The target was a (2Fe-2S) ferredoxin domain-containing protein from Chloroflexota, possibly a single domain of it.

Target sequence: MALYRKHIFICTSGPYCWYDCDQGDPDGFLKYLKRRVAEAGLRDAVRVNRSGCLNQCGHGPTLVVYPEGVWYGGVQHADLEEIFQEHILHDRPVTRLQLDLPPGNNKQTEHYPLEVQDFKQTEKELDSRRNAARAQIRLSTGRDGSPS

Starting minibinder sequence: SREERLERTFQKYVDEKVKQIAGPGGYDLDDPQELLDLIDAIDEAMAGLMKSDYFKSLSGKDKLAMMRIYVALVEKYLARIAALRAQ

Predicted structure:
């Protein structure tokens, strides 16, 4: 049994999953929707939370509305009033924003802007170089578990 | 500029972490093992920064810019390790 008539979770890892952590409210989605809920006198019936990563990166910014489990992606700040009026108040999902994805984790880094993809590739290359440097220095100092 | 402010903030987090782990003398930049330890401290500083209210309040663009600053610093010290080992 749901404790709220609507419960909204806003992905706050950013559209590109920045180390799978809560990034705050950089696009102002939480602030906007909490204000609108309060103005409508709905604080006891409608809850809006930030969540961190929801594993739908590449489809972002994302949010989900329960109890229906309707997932929105590509959300812009200008879309929030329509989501509030149509779905949150009147149970009419905003179909143009609704993600049509299979169940589970749909993270897709290939759909990120090219500058984000270039950065992620650089990150992977640096991780490889870190690991190679650690291994090489460990071999020359005998720290790989050998007595030294 | 905005980029300069981001860089100064990141460097402040790094300096505080380095002081915490290695003390006021920091790391020996001519020792490849100490450069690896410095990279580990930089990684810890970035992890701490990402949990801060300051970082959480940044725009997506500013978050990416901060990540680029972090990666550039790690690259700098990895390149120095490679240079020292080539001697």
């Amino acid at each position: 049994m749901a404790l709220y008539r609507k419960h909204i979770f806003i992905c706050t890892s950013g559209p590109y999953c920045w180390y799978d952590c809560d990034q705050g409210d950089p696009d102002g989605f939480l602030k906007y929707l909490k204000r609108r809920v309060a103005e409508a006198g709905l604080r006891d019936a409608v809850r809006v939370n930030r969540s961190g990563c929801l594993n739908q990166c590449g489809h972002g910014p994302t949010l989900v509305v329960y109890p229906e489990g309707v997932w929105y992606g590509g959300v812009q700040h200008a879309d929030l009033e329509e989501i509030f009026q149509e779905h949150i108040l009147h149970d009419r999902p905003v179909t143009r924003l609704q993600l049509d994805l299979p169940p589970g984790n749909n993270k897709q880094t290939e759909h990120y802007p090219l500058e984000v993809q270039d950065f992620k590739q650089t990150e992977k290359e640096l991780d490889s170089r870190r690991n190679a440097a650690r291994a090489q220095i460990r071999l020359s100092t005998g720290r790989d578990g050998s007595p030294s | 500029s905005r980029e300069e402010r981001l860089e100064r903030t990141f460097q402040k987090y790094v300096d505080e972490k380095v002081k915490q782990i290695a003390g006021p003398g920091g790391y020996d930049l001519d020792d490849p093992q100490e450069l690896l330890d410095l990279i580990d401290a930089i990684d810890e500083a970035m992890a701490g920064l990402m949990k801060s209210d300051y970082f959480k309040s940044l725009s997506g663009k500013d978050k990416l810019a901060m990540m680029r600053i972090y990666v550039a610093l790690v690259e700098k010290y990895l390149a120095r390790i490679a240079a020292l080992r080539a001697q």

All structures, and all gains, losses and ties in binding, were computed rather than measured.

## Design 1: R68Q

R68Q, applied to the starting binder, was predicted to yield a binder equivalent to that first reference. R68, in the binder's helix 4, had packed against target F119, whereas the shorter glutamine only grazed E115 and F119. Binder K63 also lost contact with target Q23. Neither contact seemed essential in this setting, and the starting design remained the reference.

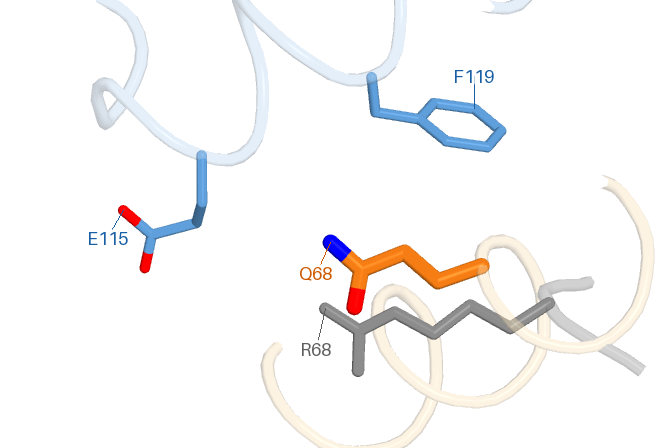
R68Q beside target E115 and F119, with the old side chain in gray, the new one in orange and target residues in blue. These views use one predicted model apiece and draw its polar contacts as dashes; a bond that most other predictions lack is treated as absent in the text.

## Design 2: Q20N and D30E

Q20N with D30E was expected to leave binding about as it was. Binder positions 20, in helix 1, and 30, in a loop, had no steady target contact before or after these conservative changes. Binder K63 again let go of target Q23, which suggested a fragile contact. Neither mutation was kept.

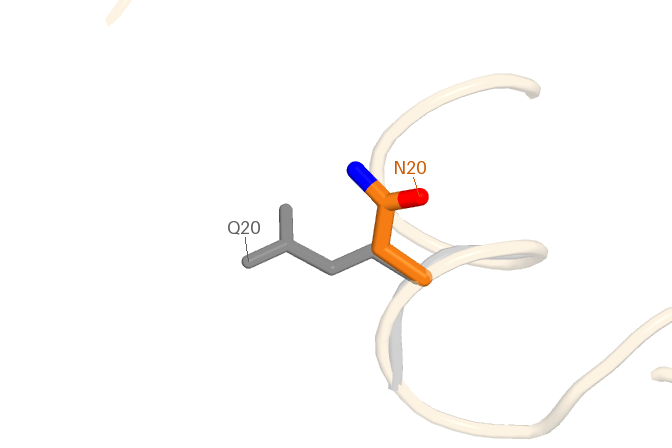
Q20N, with the old binder overlaid on the new pose and no target residue near enough to draw.

## Design 3: S59Y and M67I

Once S59Y and M67I were introduced, the binder became a weaker one by prediction. Binder S59 lay in a loop without steady target contact, while M67 in helix 4 had packed against target Y19 and F119. The variant could not be placed with confidence. Branched isoleucine may have fitted those aromatic rings less well than flexible methionine, but the bulky new tyrosine could also have been responsible. Both were dropped.

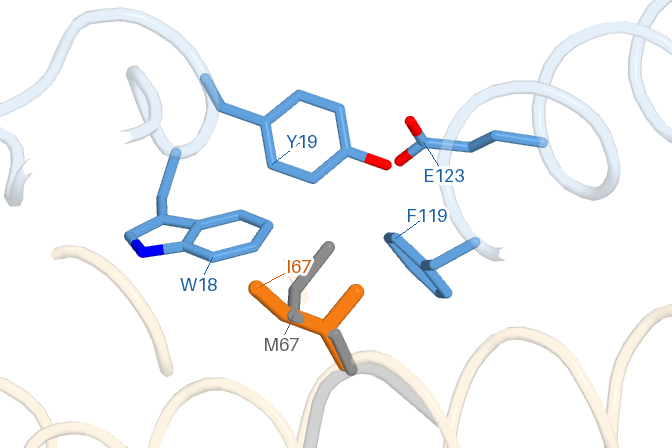
M67I overlaid on the earlier pose, with target W18, Y19, F119 and E123.

## Design 4: V71E and L78F

The helix 4 mutations V71E and L78F weakened predicted binding. Binder V71 had rested on target F119 and L126, and L78 on L126, R129 and R130. No reliable pose emerged for the variant. Glutamate may have put a charge against a nonpolar patch, or phenylalanine may have been too large for leucine's place. Their effects could not be separated, and the reference stood.

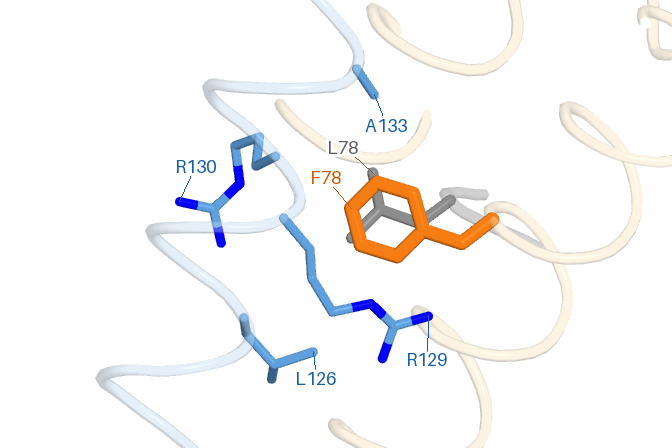
L78F with target L126, R129, R130 and A133.

## Design 5: S59Q

S59Q, applied alone, yielded a binder modelled as roughly equal to the reference. Neither serine nor glutamine at this binder loop position held a steady target contact. The site apparently tolerated a longer polar side chain without profiting from it, and serine was retained.

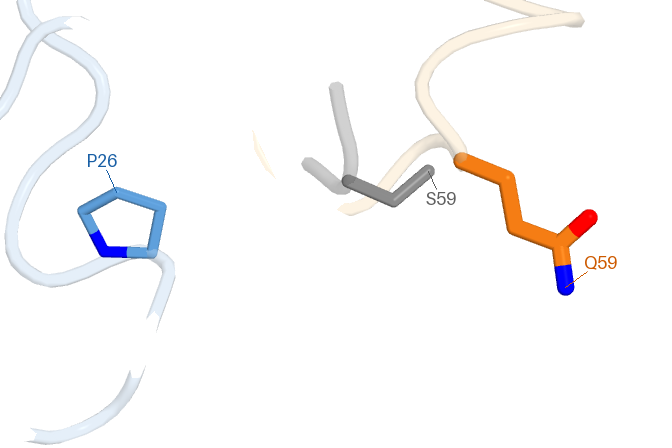
S59Q near target P26.

## Design 6: M50L

M50L was expected to make little difference to binding. M50, in the binder's helix 2, had packed against target Y19 and C21, while leucine just brushed Y19 and D20. Binder M67 gained contact with target W18, and K63 lost Q23. The new packing may have offset the losses, and the mutation was not carried forward.

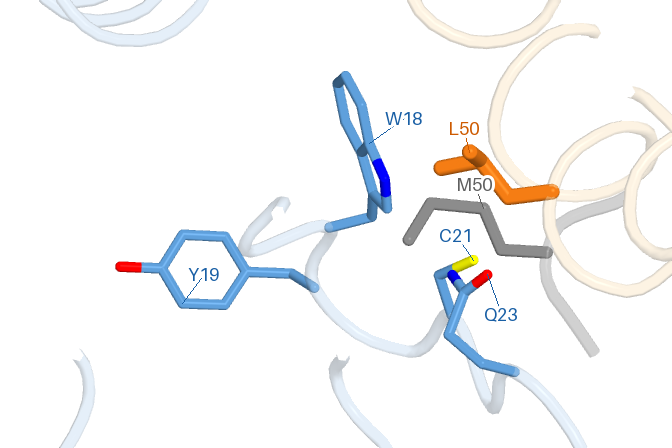
M50L with target W18, Y19, C21 and Q23.

## Design 7: M66V and E75S

Once M66V and E75S were introduced into helix 4, the binder was predicted to become tighter. Binder position 66 had no steady target contact with either side chain. E75 had packed against target L126 and formed a salt bridge with R129. Serine replaced these with hydrogen bonds to R129, including one involving backbone, while binder K63 lost target Q23.

A small polar residue could thus engage the arginine too, although the gain might equally have come from valine acting within the binder. Both mutations entered the new reference.

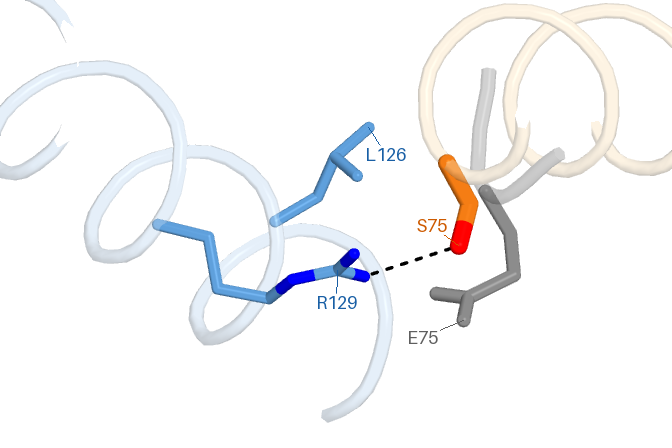
E75S with target L126 and R129.

## Design 8: L64M and M67Q

The helix 4 pair L64M and M67Q greatly weakened computed binding. Binder L64 had packed against target W18, E115 and F119, and M67 against F119. The variant's placement was uncertain. Polar glutamine probably suited this aromatic surface poorly, and methionine may not have reproduced leucine's fit. Both replacements of M67 had now fared worse, though each came with another mutation. The reference was unchanged.

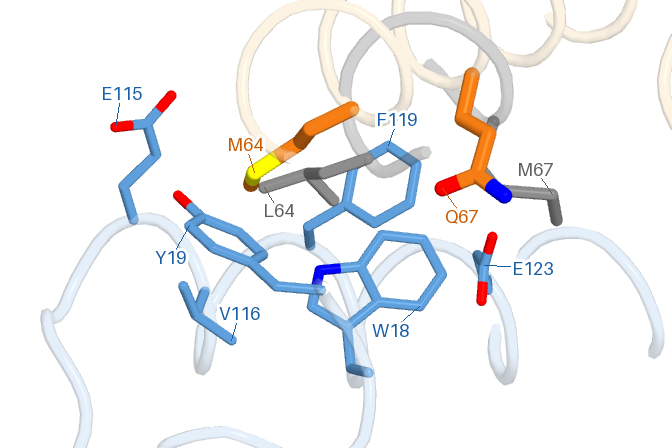
L64M and M67Q with target W18, Y19, E115, V116, F119 and E123.

## Design 9: G60I and K63I

G60I and K63I, applied together, were predicted to yield a far looser binder. Near the start of the binder's helix 4, G60 had lightly touched target W18 and K63 had packed against it. No dependable pose was found afterwards. Glycine permits a close approach that isoleucine could have blocked, and replacing lysine removed a positive charge near an acidic target loop. Either could have mattered, and neither mutation was kept.

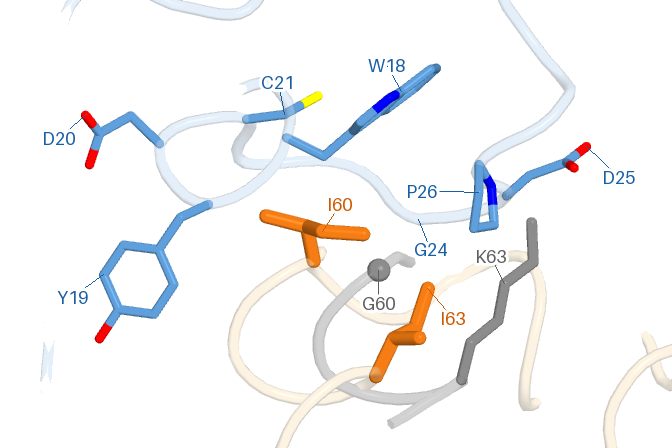
G60I and K63I with target W18, Y19, D20, C21, G24, D25 and P26.

## Design 10: D31S

D31S was expected to improve binding. This binder loop position had no steady target contact as aspartate or serine, and binder R85 lost its packing against target I137, so the contacts did not explain the gain. An indirect effect on neighbouring helix 2, where binder P32 and Q33 had met target I137 from the start, was one possibility. D31S joined M66V and E75S in the reference.

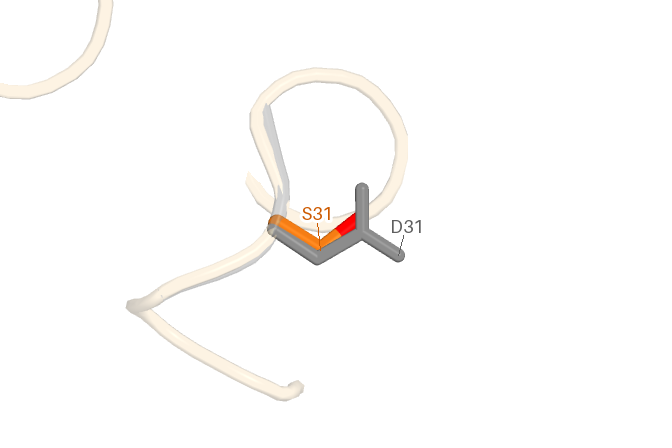
D31S, with the old binder overlaid on the new pose and no target residue within drawing range.

## Design 11: S75A and L78P

Once S75A and L78P were introduced, the modelled binder became much weaker. Binder S75 had hydrogen-bonded to target R129, and L78 had packed against L126, R129 and R130. Neither replacement held a steady contact, and the pose shifted.

Farther away, binder G60 lost a backbone-to-backbone hydrogen bond with target G24, K61 its packing on Y19, and K63 a salt bridge with D25. New packing of binder L64 on target E115 and of V71 on F119 did not compensate. Proline lacks the backbone NH that a helix needs, so it may have distorted helix 4. Both mutations were discarded.

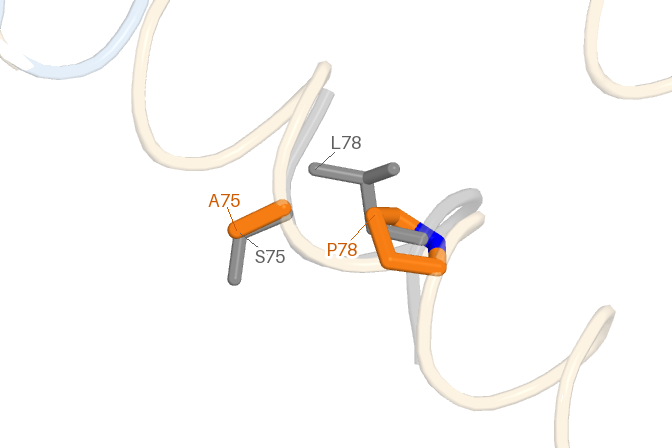
L78P and S75A, with the old binder overlaid on the new pose and no target residue close enough to show.

## Design 12: L78P

The single helix 4 mutation L78P sharply weakened predicted binding. The leucine that had packed against target L126, R129 and R130 was gone, and the binder could not be confidently positioned. Proline was therefore sufficient for a large loss without S75A, whether by bending the helix, removing the packing or both. L78 stayed.

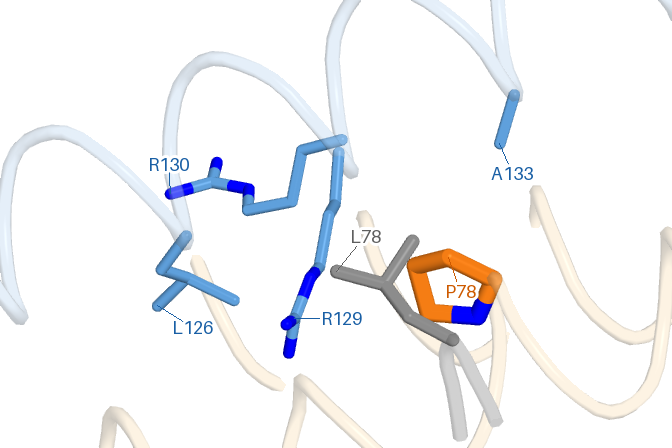
L78P with target L126, R129, R130 and A133.

## Design 13: D43Y and R85K

D43Y and R85K, applied to the reference, yielded a far looser binder in the prediction. D43, in the binder's helix 2, had formed a salt bridge with target R130, which tyrosine scarcely reached. Near the end of helix 4, K85 packed against target Q136, where arginine had made only glancing contact.

Target R130 found other partners, packing with binder I39 and pairing with D40, but lost its hydrogen bond with binder Y70. Binder S75 also lost its bonds to target R129. Disruption around these arginines seemed the likelier cause, although D43Y was not tested alone. The reference held.

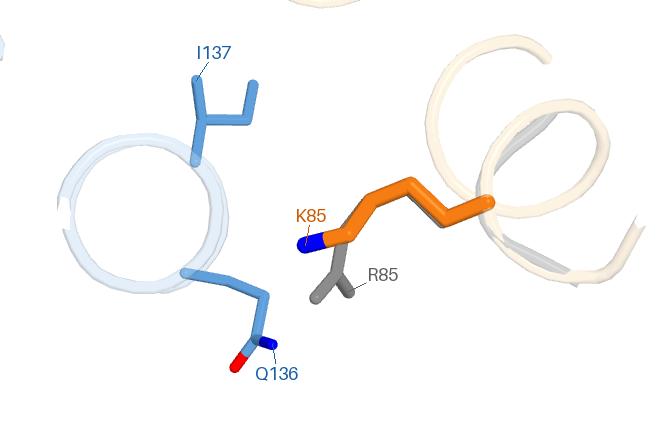
R85K with target Q136 and I137, the old binder overlaid on the new pose.

## Design 14: L36Y

L36Y was expected to weaken binding greatly. L36, in the binder's helix 2, had packed against target A133, R134 and I137. Tyrosine kept those partners and added a hydrogen bond to R134, so the contacts alone did not account for the loss. The larger ring may have fitted poorly where the helices met. An extra hydrogen bond was no guarantee of a better design, and leucine was retained.

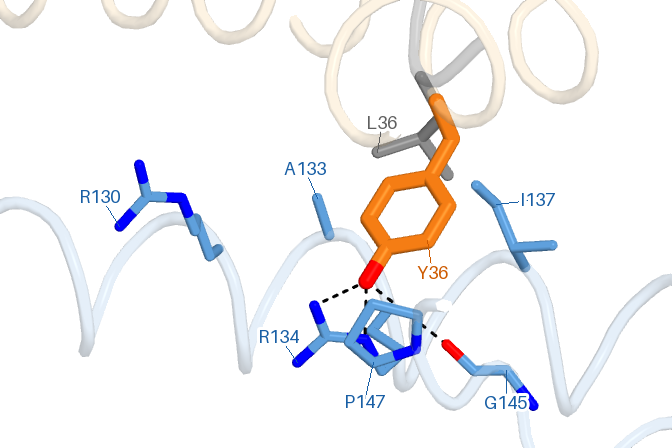
L36Y with target R130, A133, R134, I137, G145 and P147.

## Design 15: V71F and S75E

Once V71F and S75E were introduced, the binder became tighter by prediction. In the reference, binder V71 had packed only against target L126, whereas phenylalanine spread across F119, T122, E123 and L126. The restored E75 traded serine's hydrogen bonds for a salt bridge with target R129 and packing on L126 and R129.

Binder R68 also gained a salt bridge with target D118 and a hydrogen bond to T122. Binder I39 gained packing on target R130, while V74 lost L126. The aromatic ring plausibly filled space that valine had left open, but neither mutation could be credited separately. This design became the reference.

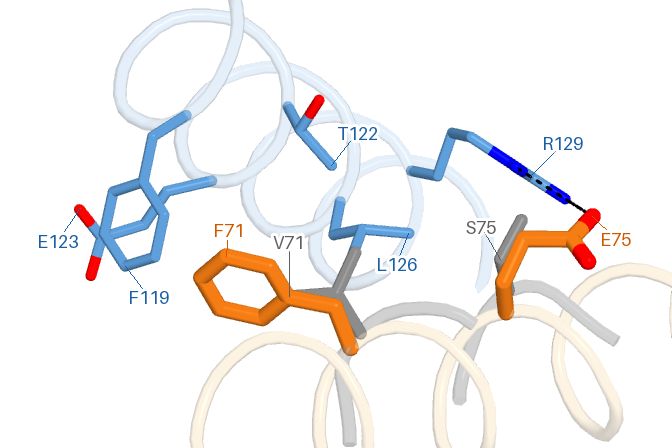
V71F and S75E with target F119, T122, E123, L126 and R129.

## Design 16: L78E

The helix 4 mutation L78E strongly reduced predicted binding. Binder L78 had packed against target R129 and R130, and glutamate left no trustworthy pose, despite offering an opposite charge. Leucine had probably been resting on the nonpolar stems of these arginines. Together with the phenylalanine and proline variants, this suggested a need for a medium-sized, helix-friendly hydrophobic residue. L78E was set aside.

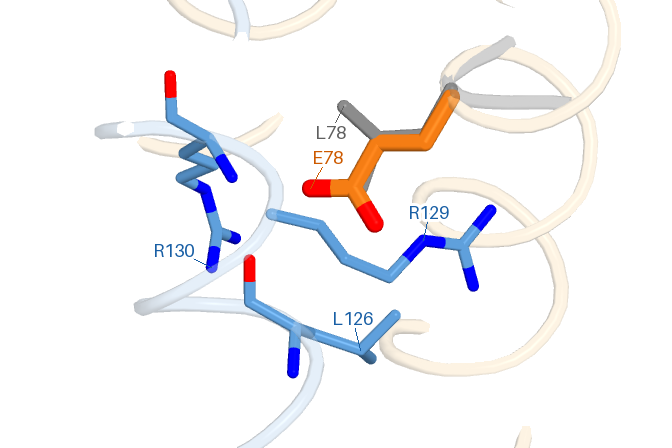
L78E overlaid on the earlier pose, with target L126, R129 and R130.

## Design 17: R85A

R85A, applied to the reference, was predicted to yield a looser binder. Binder R85 had packed against target Q136, which alanine hardly reached. Farther along the interface, binder R68 lost its contacts with target D118, F119 and T122. A long side chain at the end of helix 4 may have helped to seat the whole helix. Arginine was kept.

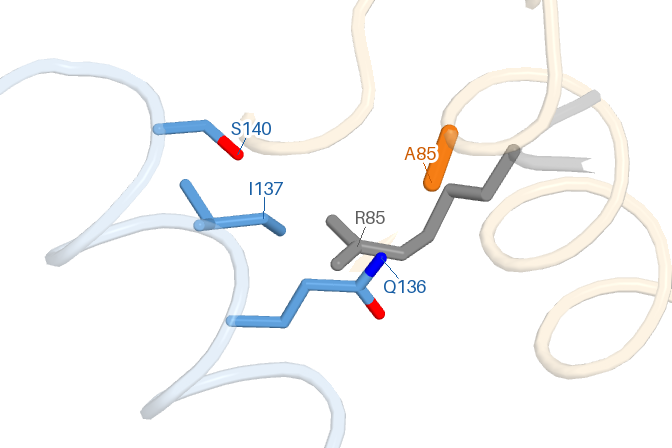
R85A with target Q136, I137 and S140.

## What the predictions favored

Design 15 was the best overall, with a confidently modelled interface and far better predicted binding than the start. It carried D31S, M66V and V71F, with position 75 back at glutamate.

Final sequence: SREERLERTFQKYVDEKVKQIAGPGGYDLDSPQELLDLIDAIDEAMAGLMKSDYFKSLSGKDKLAVMRIYFALVEKYLARIAALRAQ

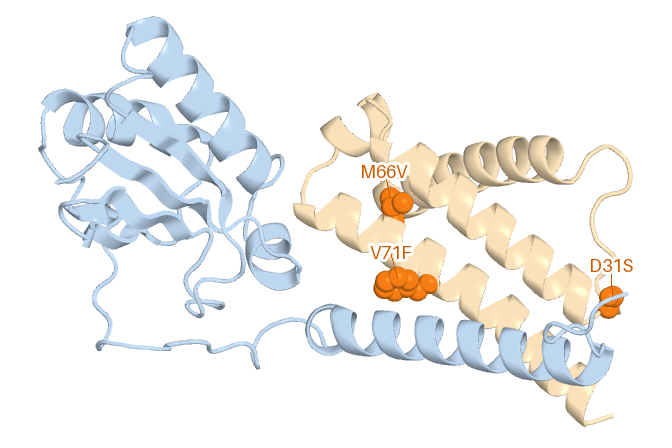
The final complex, with the target in pale blue, the binder in pale orange and side chains differing from the start as orange spheres.

The predictions favored hydrophobic packing along binder helix 4: L64 and M67 at the target's aromatic patch of W18, Y19 and F119, a large ring at 71 reaching from F119 to L126, and leucine at 78 against R129 and R130. In helix 2, they preferred leucine at 36 against target A133, R134 and I137.

Complementary polar residues surrounded this packing. Binder D40 paired with target R134, D43 and Y70 with R130, K63 with D25, and R68 with D118. Either glutamate or serine at binder position 75 could engage target R129. Binder G60 lay against the target backbone at G24, and long R85 reached Q136. Away from the contacts, the predictions also favored serine at binder position 31.

The clearest changes to avoid in the binder were proline or glutamate at 78, tyrosine at 36 and alanine at 85. Paired mutations also argued, less directly, against bulk at 60, loss of charge at 43 or 63, replacement of L64 or M67, and an acid at 71.